The starting design was a 65-residue helical minibinder, and it had no reliably predicted position on its target, a YhcG N-terminal domain-containing protein from Bacteroidota.

Target sequence: MNQIIIHQQFIQDIKTIVNSARGNAYRAINTTMVAAYWHIGQRIVEEEQNGQHRAEYGKYILKELSNALNNEFGKGFDERELSRMRQFYLTFPIRDSLRPELTWTHYRTLIRVENEQAYFYC

Starting binder: SEMDRLEDVYEMFMSPFGRFVEENDGEAAEKIARALSNLKRDFEKAKAEGDAKGMREAIEAFMNQ

Backbone model:
Amino acid sequence: MNQIIIHQQFIQDIKTIVNSARGNAYRAINTTMVAAYWHIGQRIVEEEQNGQHRAEYGKYILKELSNALNNEFGKGFDERELSRMRQFYLTFPIRDSLRPELTWTHYRTLIRVENEQAYFYC
Amino acid sequence: SEMDRLEDVYEMFMSPFGRFVEENDGEAAEKIARALSNLKRDFEKAKAEGDAKGMREAIEAFMNQ
């Protein structure tokens, strides 16, 4: 048997393992970021509901949250970005009594079924 | 309006994922950059056509990759 062929297949097998692991890491990053922003939005809406839906309370919590998050984590949490995360949750909700820790995977599955069956506001 | 709400969600994805791409090197950043490019193309086309369903679908495609 040709050693060059065996050596190349061995190297290719290792490359396949590496490429698969990197693909999995990319998907984990994307899924984690999307899920985090959705849950931040959910928690903001929950807090607003505890403040009895007052508009002034909503403005105060985003400002205070932005200051706290930027102080601890740096840029990326100004009031406009937090408001957009809130809007993300409101626009793409997980319906009914789903728990706050429900995974993004379940939400994606639910959205696909509802898109085929319902037209919400148009 | 629904198109205004979808625009907010679109920008919510473009900003932090764009920042991730700017701050990182490697295959993951390149794939996210490509996904952001596809989102932008499809979303902006649907927006120009007044197609709220197309705007929503572009966002969902990004979320489901």
């Amino acid at each position: 048997m040709n050693q060059i062929i065996i050596h190349q297949q061995f190297i290719q097998d290792i490359k396949t393992i590496v490429n698969s692991a990197r693909g999995n890491a990319y998907r984990a990053i994307n899924t984690t970021m999307v899920a985090a922003y959705w849950h931040i939005g959910q928690r903001i809406v929950e807090e607003e509901q505890n403040g009895q839906h007052r508009a002034e309370y909503g403005k105060y919590i985003l400002k205070e949250l932005s200051n706290a998050l930027n102080n601890e984590f740096g840029k990326g949490f100004d009031e406009r970005e937090l408001s957009r995360m809130r809007q993300f949750y409101l626009t793409f909700p997980i319906r009914d009594s789903l728990r706050p820790e429900l995974t993004w995977t379940h939400y994606r599955t639910l959205i696909r079924v509802e898109n085929e069956q319902a037209y919400f506001y148009c | 309006s629904e198109m205004d709400r979808l625009e907010d969600v679109y920008e919510m994805f473009m900003s932090p994922f764009g920042r991730f791409v700017e701050e990182n090197d490697g295959e993951a950043a390149e794939k996210i950059a490509r996904a952001l490019s596809n989102l932008k193309r499809d979303f902006e086309k649907a927006k120009a056509e007044g197609d709220a369903k197309g705007m929503r679908e572009a966002i969902e495609a990004f979320m489901n990759q």

All structures here were predicted by computer, and all outcomes were computed from their interfaces rather than measured. Each step mutated the template, meaning the best design so far, and was judged against it.

Step 1 combined K31->M in the binder's second helix with F62->T in its third. Without a settled pose, neither original residue had identifiable partners. The double change was predicted to hurt binding and was dropped. The variant could not be placed with confidence either, so contacts offered no explanation.

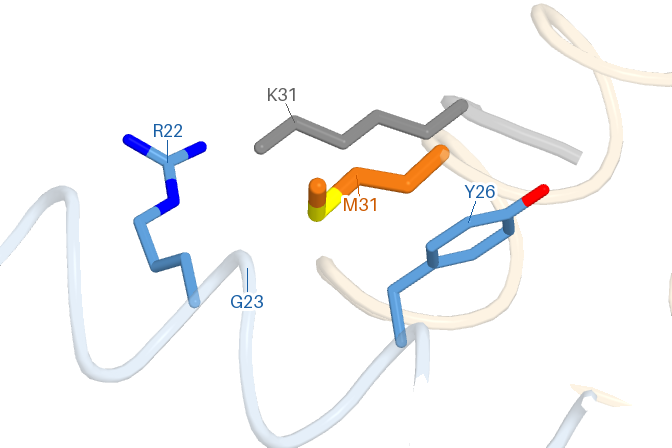
K31->M near target R22, G23 and Y26, with the old side chain in gray, the new one in orange and target residues in blue. Each close-up shows one of several predicted models, with close polar atoms joined by dashes; the discussion ignores those that don't recur across predictions.

Step 2 made F62->Y alone, again at a residue with no assignable contacts. In the prediction it appeared highly beneficial to binding, and the variant became the template. The binder now had a defined pose, with Y62 lying against target N30 and hydrogen-bonding to it. Tyrosine adds only a hydroxyl to phenylalanine, so this directional bond probably helped fix the binder in place.

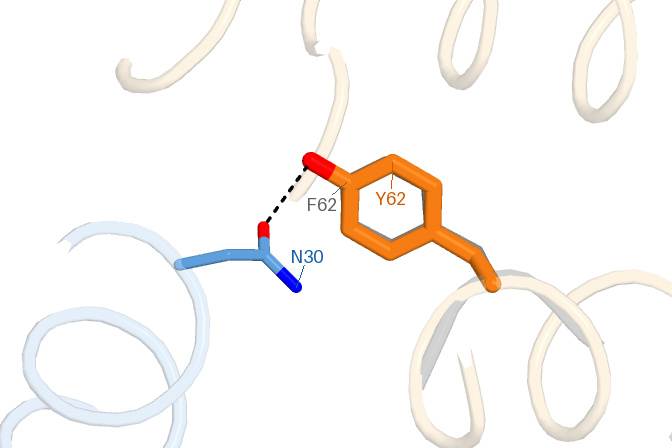
F62->Y beside target N30.

Step 3 tried Y62->L, replacing that partner of target N30. In terms of predicted binding, it was a long step backward from the template. The defined pose disappeared. Leucine has neither ring nor hydroxyl, and since phenylalanine had also left the binder unplaced, hydrophobicity alone seemed insufficient here.

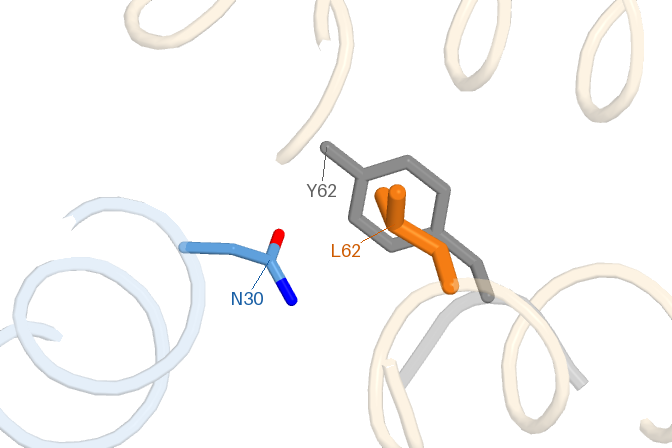
Y62->L beside target N30.

Step 4 made E27->Q in helix 2, where the glutamate rested against target R22 and formed a salt bridge with it. The mutation was predicted to leave the binder about as potent as the template, and it was not kept. Q27 still touched the arginine without the charge pairing, which suggested that the salt bridge contributed little.

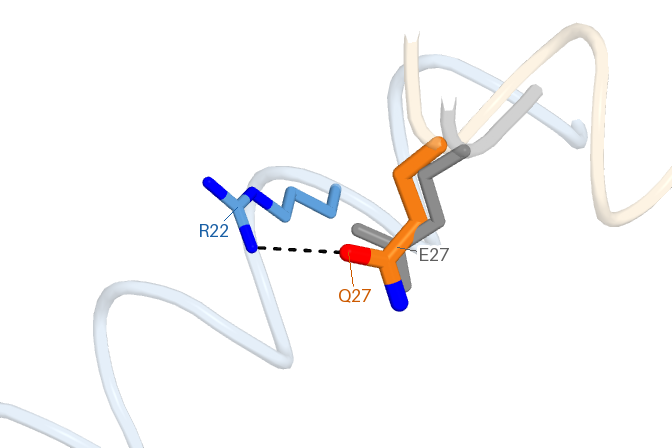
E27->Q next to target R22.

Step 5 paired R5->W with F13->I in helix 1. R5 had leaned on target Q87, and F13 on target V34 and F88. The combined change was predicted to hurt binding severely, and no dependable pose remained. A bulky tryptophan may have crowded the interface, or isoleucine may have covered the hydrophobic patch less well than a ring, but the two effects could not be separated.

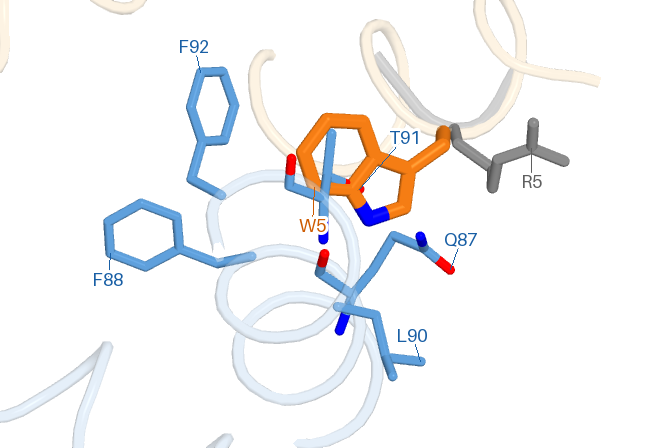
R5->W, overlaid on the earlier design's pose, with target Q87, F88, T91 and F92.

Step 6 introduced P16->Q in helix 1, where proline contacted target Y37. The mutation appeared strongly beneficial to modelled binding and was carried into the template. Q16 hydrogen-bonded to target Y37, E81 and the backbone of G76, while lying against Y37 and M85. Elsewhere, binder D8 gained contact with target R84, whereas binder V9 left target T91, and binder S15 and R19 lost their hydrogen bond and salt bridge to target E81. Glutamine's amide can both donate and accept hydrogen bonds, and its new network probably outweighed those losses. Removing a proline may also have steadied the helix.

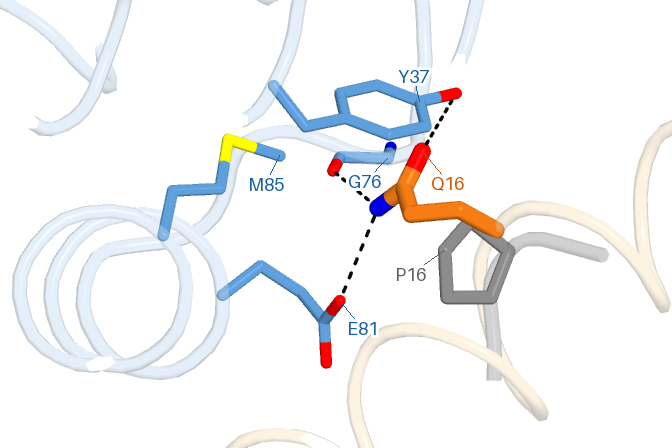
P16->Q among target Y37, G76, E81 and M85.

Step 7 made V9->H in helix 1, where valine sat against target F88 and F92. In terms of computed binding, this was a major setback relative to the template. The binder no longer had a trustworthy placement. Histidine is larger and more polar than valine, and either property could have been a poor match for the two phenyl rings.

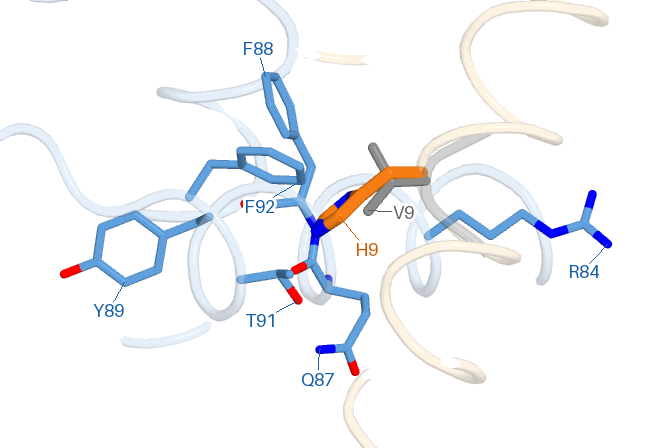
V9->H, overlaid on the earlier design's pose, with target residues including Q87, F88 and F92.

Step 8 made N64->A in helix 3, at a residue that only grazed target R99. The binder was expected to be about as potent as the template, which stayed unchanged. Alanine made no consistent target contact, so the asparagine's glancing touch was probably dispensable.

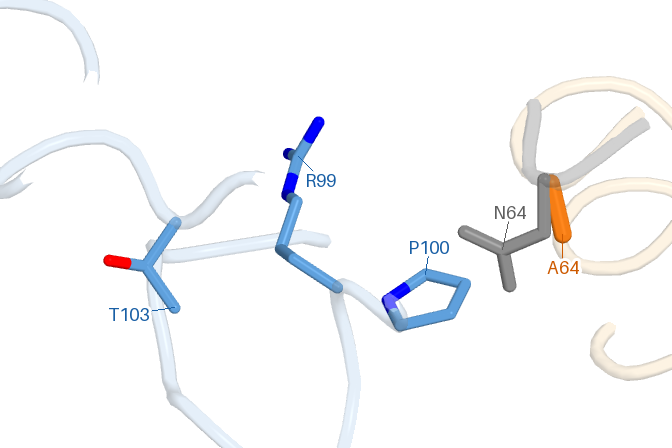
N64->A near target R99, P100 and T103.

Step 9 combined S15->G in helix 1 with I32->Q in helix 2. S15 had just brushed target E81, and I32 had rested on target Y26. The paired change hurt predicted binding badly. G15 had no steady partner, while Q32 stayed on the tyrosine and added a hydrogen bond to it. Binder D8, F17 and F20, however, lost contact with target R84, N30 and M33, respectively. Glycine may have loosened helix 1, or glutamine may have been too polar for its surroundings; neither was tested alone.

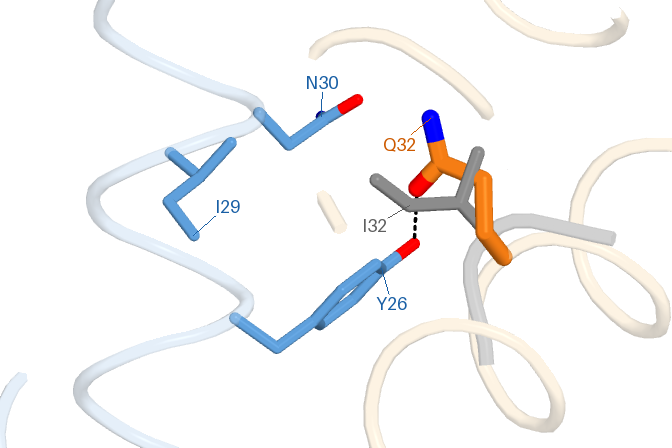
I32->Q with target Y26, I29 and N30.

Step 10 tried V9->Y, returning to the valine that touched target F88 and F92. In the model it appeared very detrimental to binding, and the pose became uncertain. Aromatic rings often pair well, but tyrosine was probably too large for a space that fitted valine.

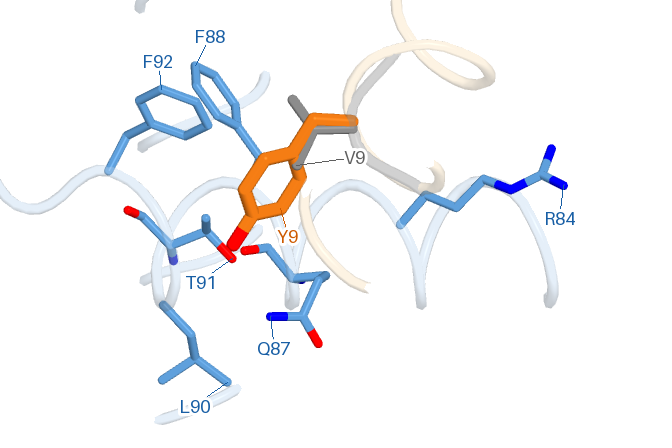
V9->Y, overlaid on the earlier design's pose, with target residues including F88, T91 and F92.

Step 11 made F20->Y in helix 1, where the ring lay on target I29 and M33. In terms of predicted binding, it was neither a gain nor a loss, and the template kept F20. Tyrosine held both contacts but formed no hydrogen bond to the target. That may be why the same added hydroxyl mattered so much less here than at binder position 62.

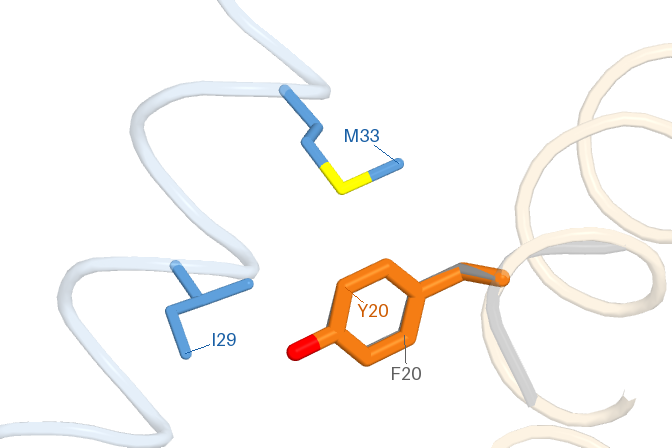
F20->Y against target I29 and M33.

Step 12 made V9->T, again opposite target F88 and F92. The mutation was predicted to render the binder less potent than the template, though the drop was smaller than with histidine or tyrosine. T9 still touched both rings. Threonine has nearly valine's shape, with a hydroxyl in place of one methyl, so the cost likely came from putting a polar group against a nonpolar surface.

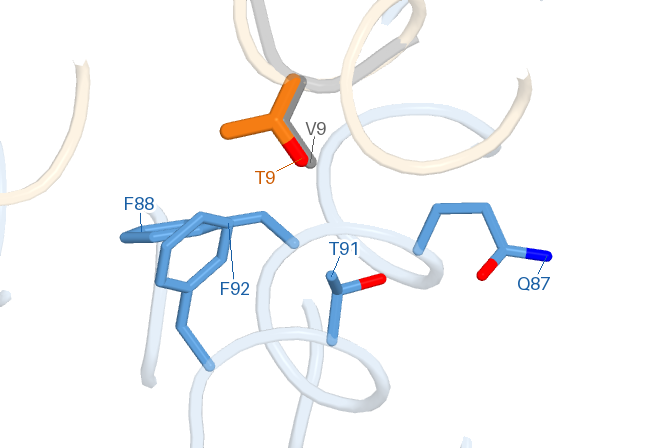
V9->T with target Q87, F88, T91 and F92.

Step 13 made Q65->W at the binder's C-terminus, outside the helix, where glutamine touched target Y26 and hydrogen-bonded to it. The change was computed to hurt binding greatly. No reliable pose emerged, so the cause stayed uncertain, although losing the hydrogen bond and having to fit a large indole ring were both plausible costs.

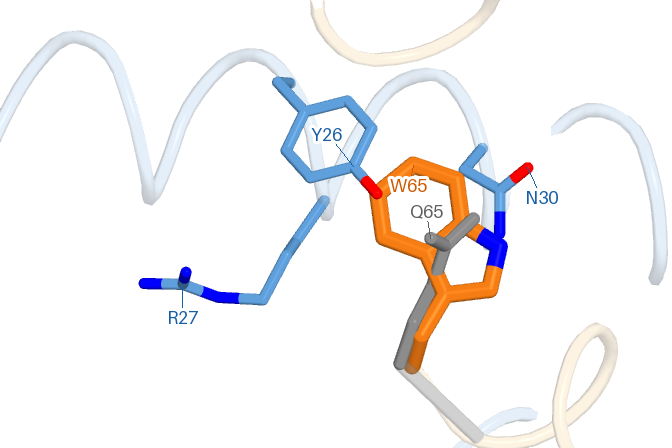
Q65->W, overlaid on the earlier design's pose, with target Y26, R27 and N30.

Step 14 tried M12->F in helix 1, where methionine nestled among target Y37, R84, M85 and F88. It appeared sharply detrimental to predicted binding. F12 kept the other partners but missed F88. Binder D8 and E11 also came away from target R84, and binder Q16 from target M85. A rigid ring probably could not follow the pocket as flexible methionine had, and disturbed its neighbours.

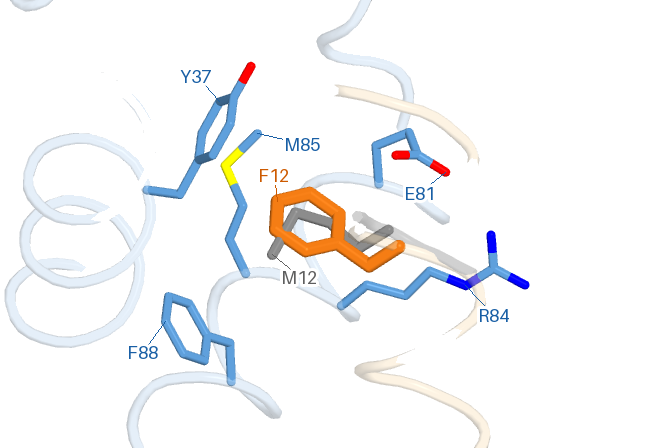
M12->F among target Y37, E81, R84, M85 and F88.

Step 15 made M12->H in the same pocket of target Y37, R84, M85 and F88. In terms of modelled binding, it fell far behind the template. H12 gained a hydrogen bond to target E81 but also missed F88, and the contacts of binder D8 with target R84 and binder Q16 with target M85 were lost again. Two rings of different polarity thus behaved alike, pointing to shape and flexibility as methionine's likely advantage.

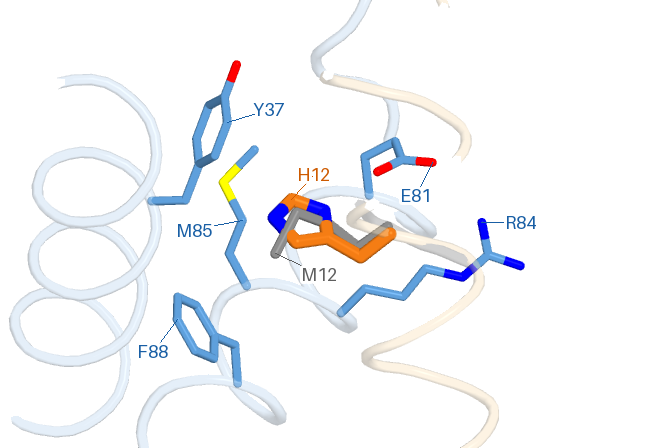
M12->H among target Y37, E81, R84, M85 and F88.

Step 16 combined K31->R and I32->M in helix 2, where both original residues touched target Y26. Together they were predicted to render the binder more potent, and the variant became the template. Both new side chains stayed on the tyrosine, although R31 lay near the like charge of target R27 and binder F17 lost contact with target N30. These contacts did not explain the gain. Arginine's flat guanidinium group or methionine's pliable chain may have fitted the ring better, but neither mutation could be credited alone.

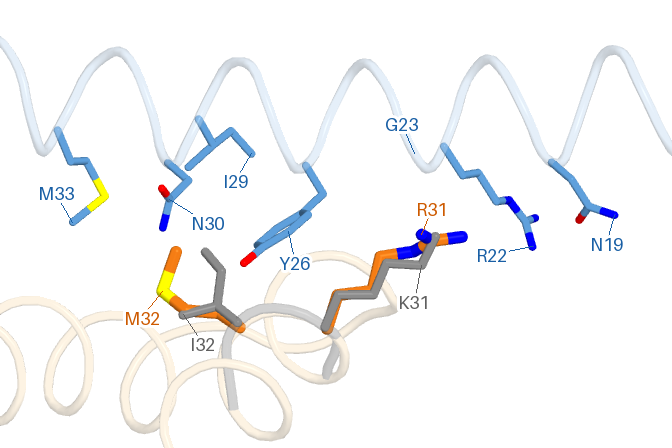
K31->R and I32->M with target residues including R22, Y26, I29 and N30.

Step 17 made L6->M in helix 1, where leucine lay against target F92. The change was neutral for computed binding and was not adopted. M6 kept that contact, while binder V9 lost its touch on target Q87. Either of these similarly sized hydrophobic side chains seemed adequate.

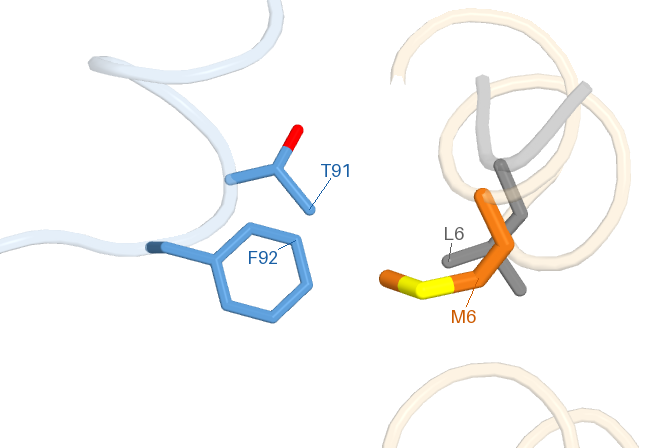
L6->M beside target T91 and F92.

Step 18 tried Q16->F, replacing the glutamine that touched target M85 and hydrogen-bonded to target Y37, E81 and the G76 backbone. In the prediction it appeared highly detrimental to binding. F16 lay against target Y37, E81 and M85 without any hydrogen bonds, and binder D8 lost target R84. Since phenylalanine also avoids proline's helix distortion, the result suggested that glutamine's polar bonds were themselves important.

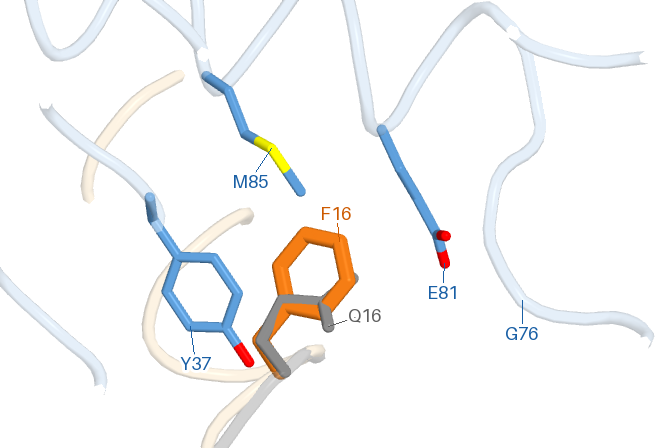
Q16->F among target Y37, G76, E81 and M85.

The best design overall came from step 16 and carried P16->Q, K31->R, I32->M and F62->Y. It had a confidently modelled interface and was predicted to bind far better than the start.

Final binder: SEMDRLEDVYEMFMSQFGRFVEENDGEAAERMARALSNLKRDFEKAKAEGDAKGMREAIEAYMNQ

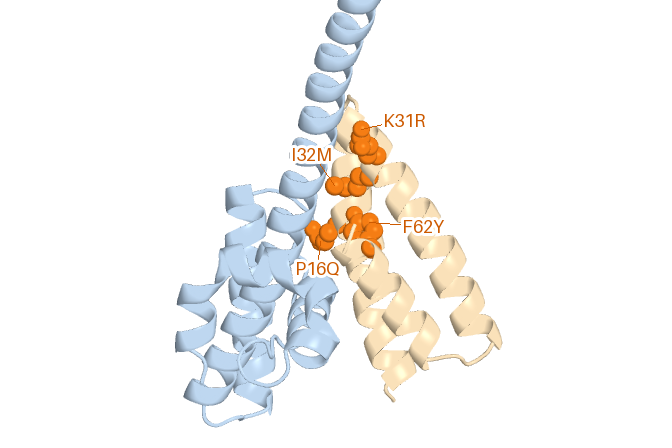
The whole final complex, with the target in pale blue, the binder in pale orange and side chains that differ from the start as orange spheres.

For this target, the predictions favored a hydrophobic face held by well-placed hydrogen bonds. The clearest anchors were glutamine at binder position 16, reaching target Y37, E81 and the G76 backbone, and tyrosine at position 62, reaching target N30. Position 9 did best with small, nonpolar valine against target F88 and F92, and position 12 with flexible methionine among target Y37, R84, M85 and F88. Binder F13, F17, I59 and M63 extended the hydrophobic face, though none was tested alone. Around target Y26, the preferred arrangement was binder R31 and M32 as a pair, with a hydrogen-bonding glutamine at position 65. There was latitude for methionine at binder position 6, tyrosine at 20, glutamine at 27 and alanine at 64.

The predictions disfavored bulk or polarity at binder position 9, rings at 12, and hydrophobic replacements for the hydrogen-bonding residues at 16, 62 and 65. They also disfavored variants that gained a hydrogen bond while losing packing along helix 1, as happened with histidine at 12 and with the pair of glycine at 15 and glutamine at 32.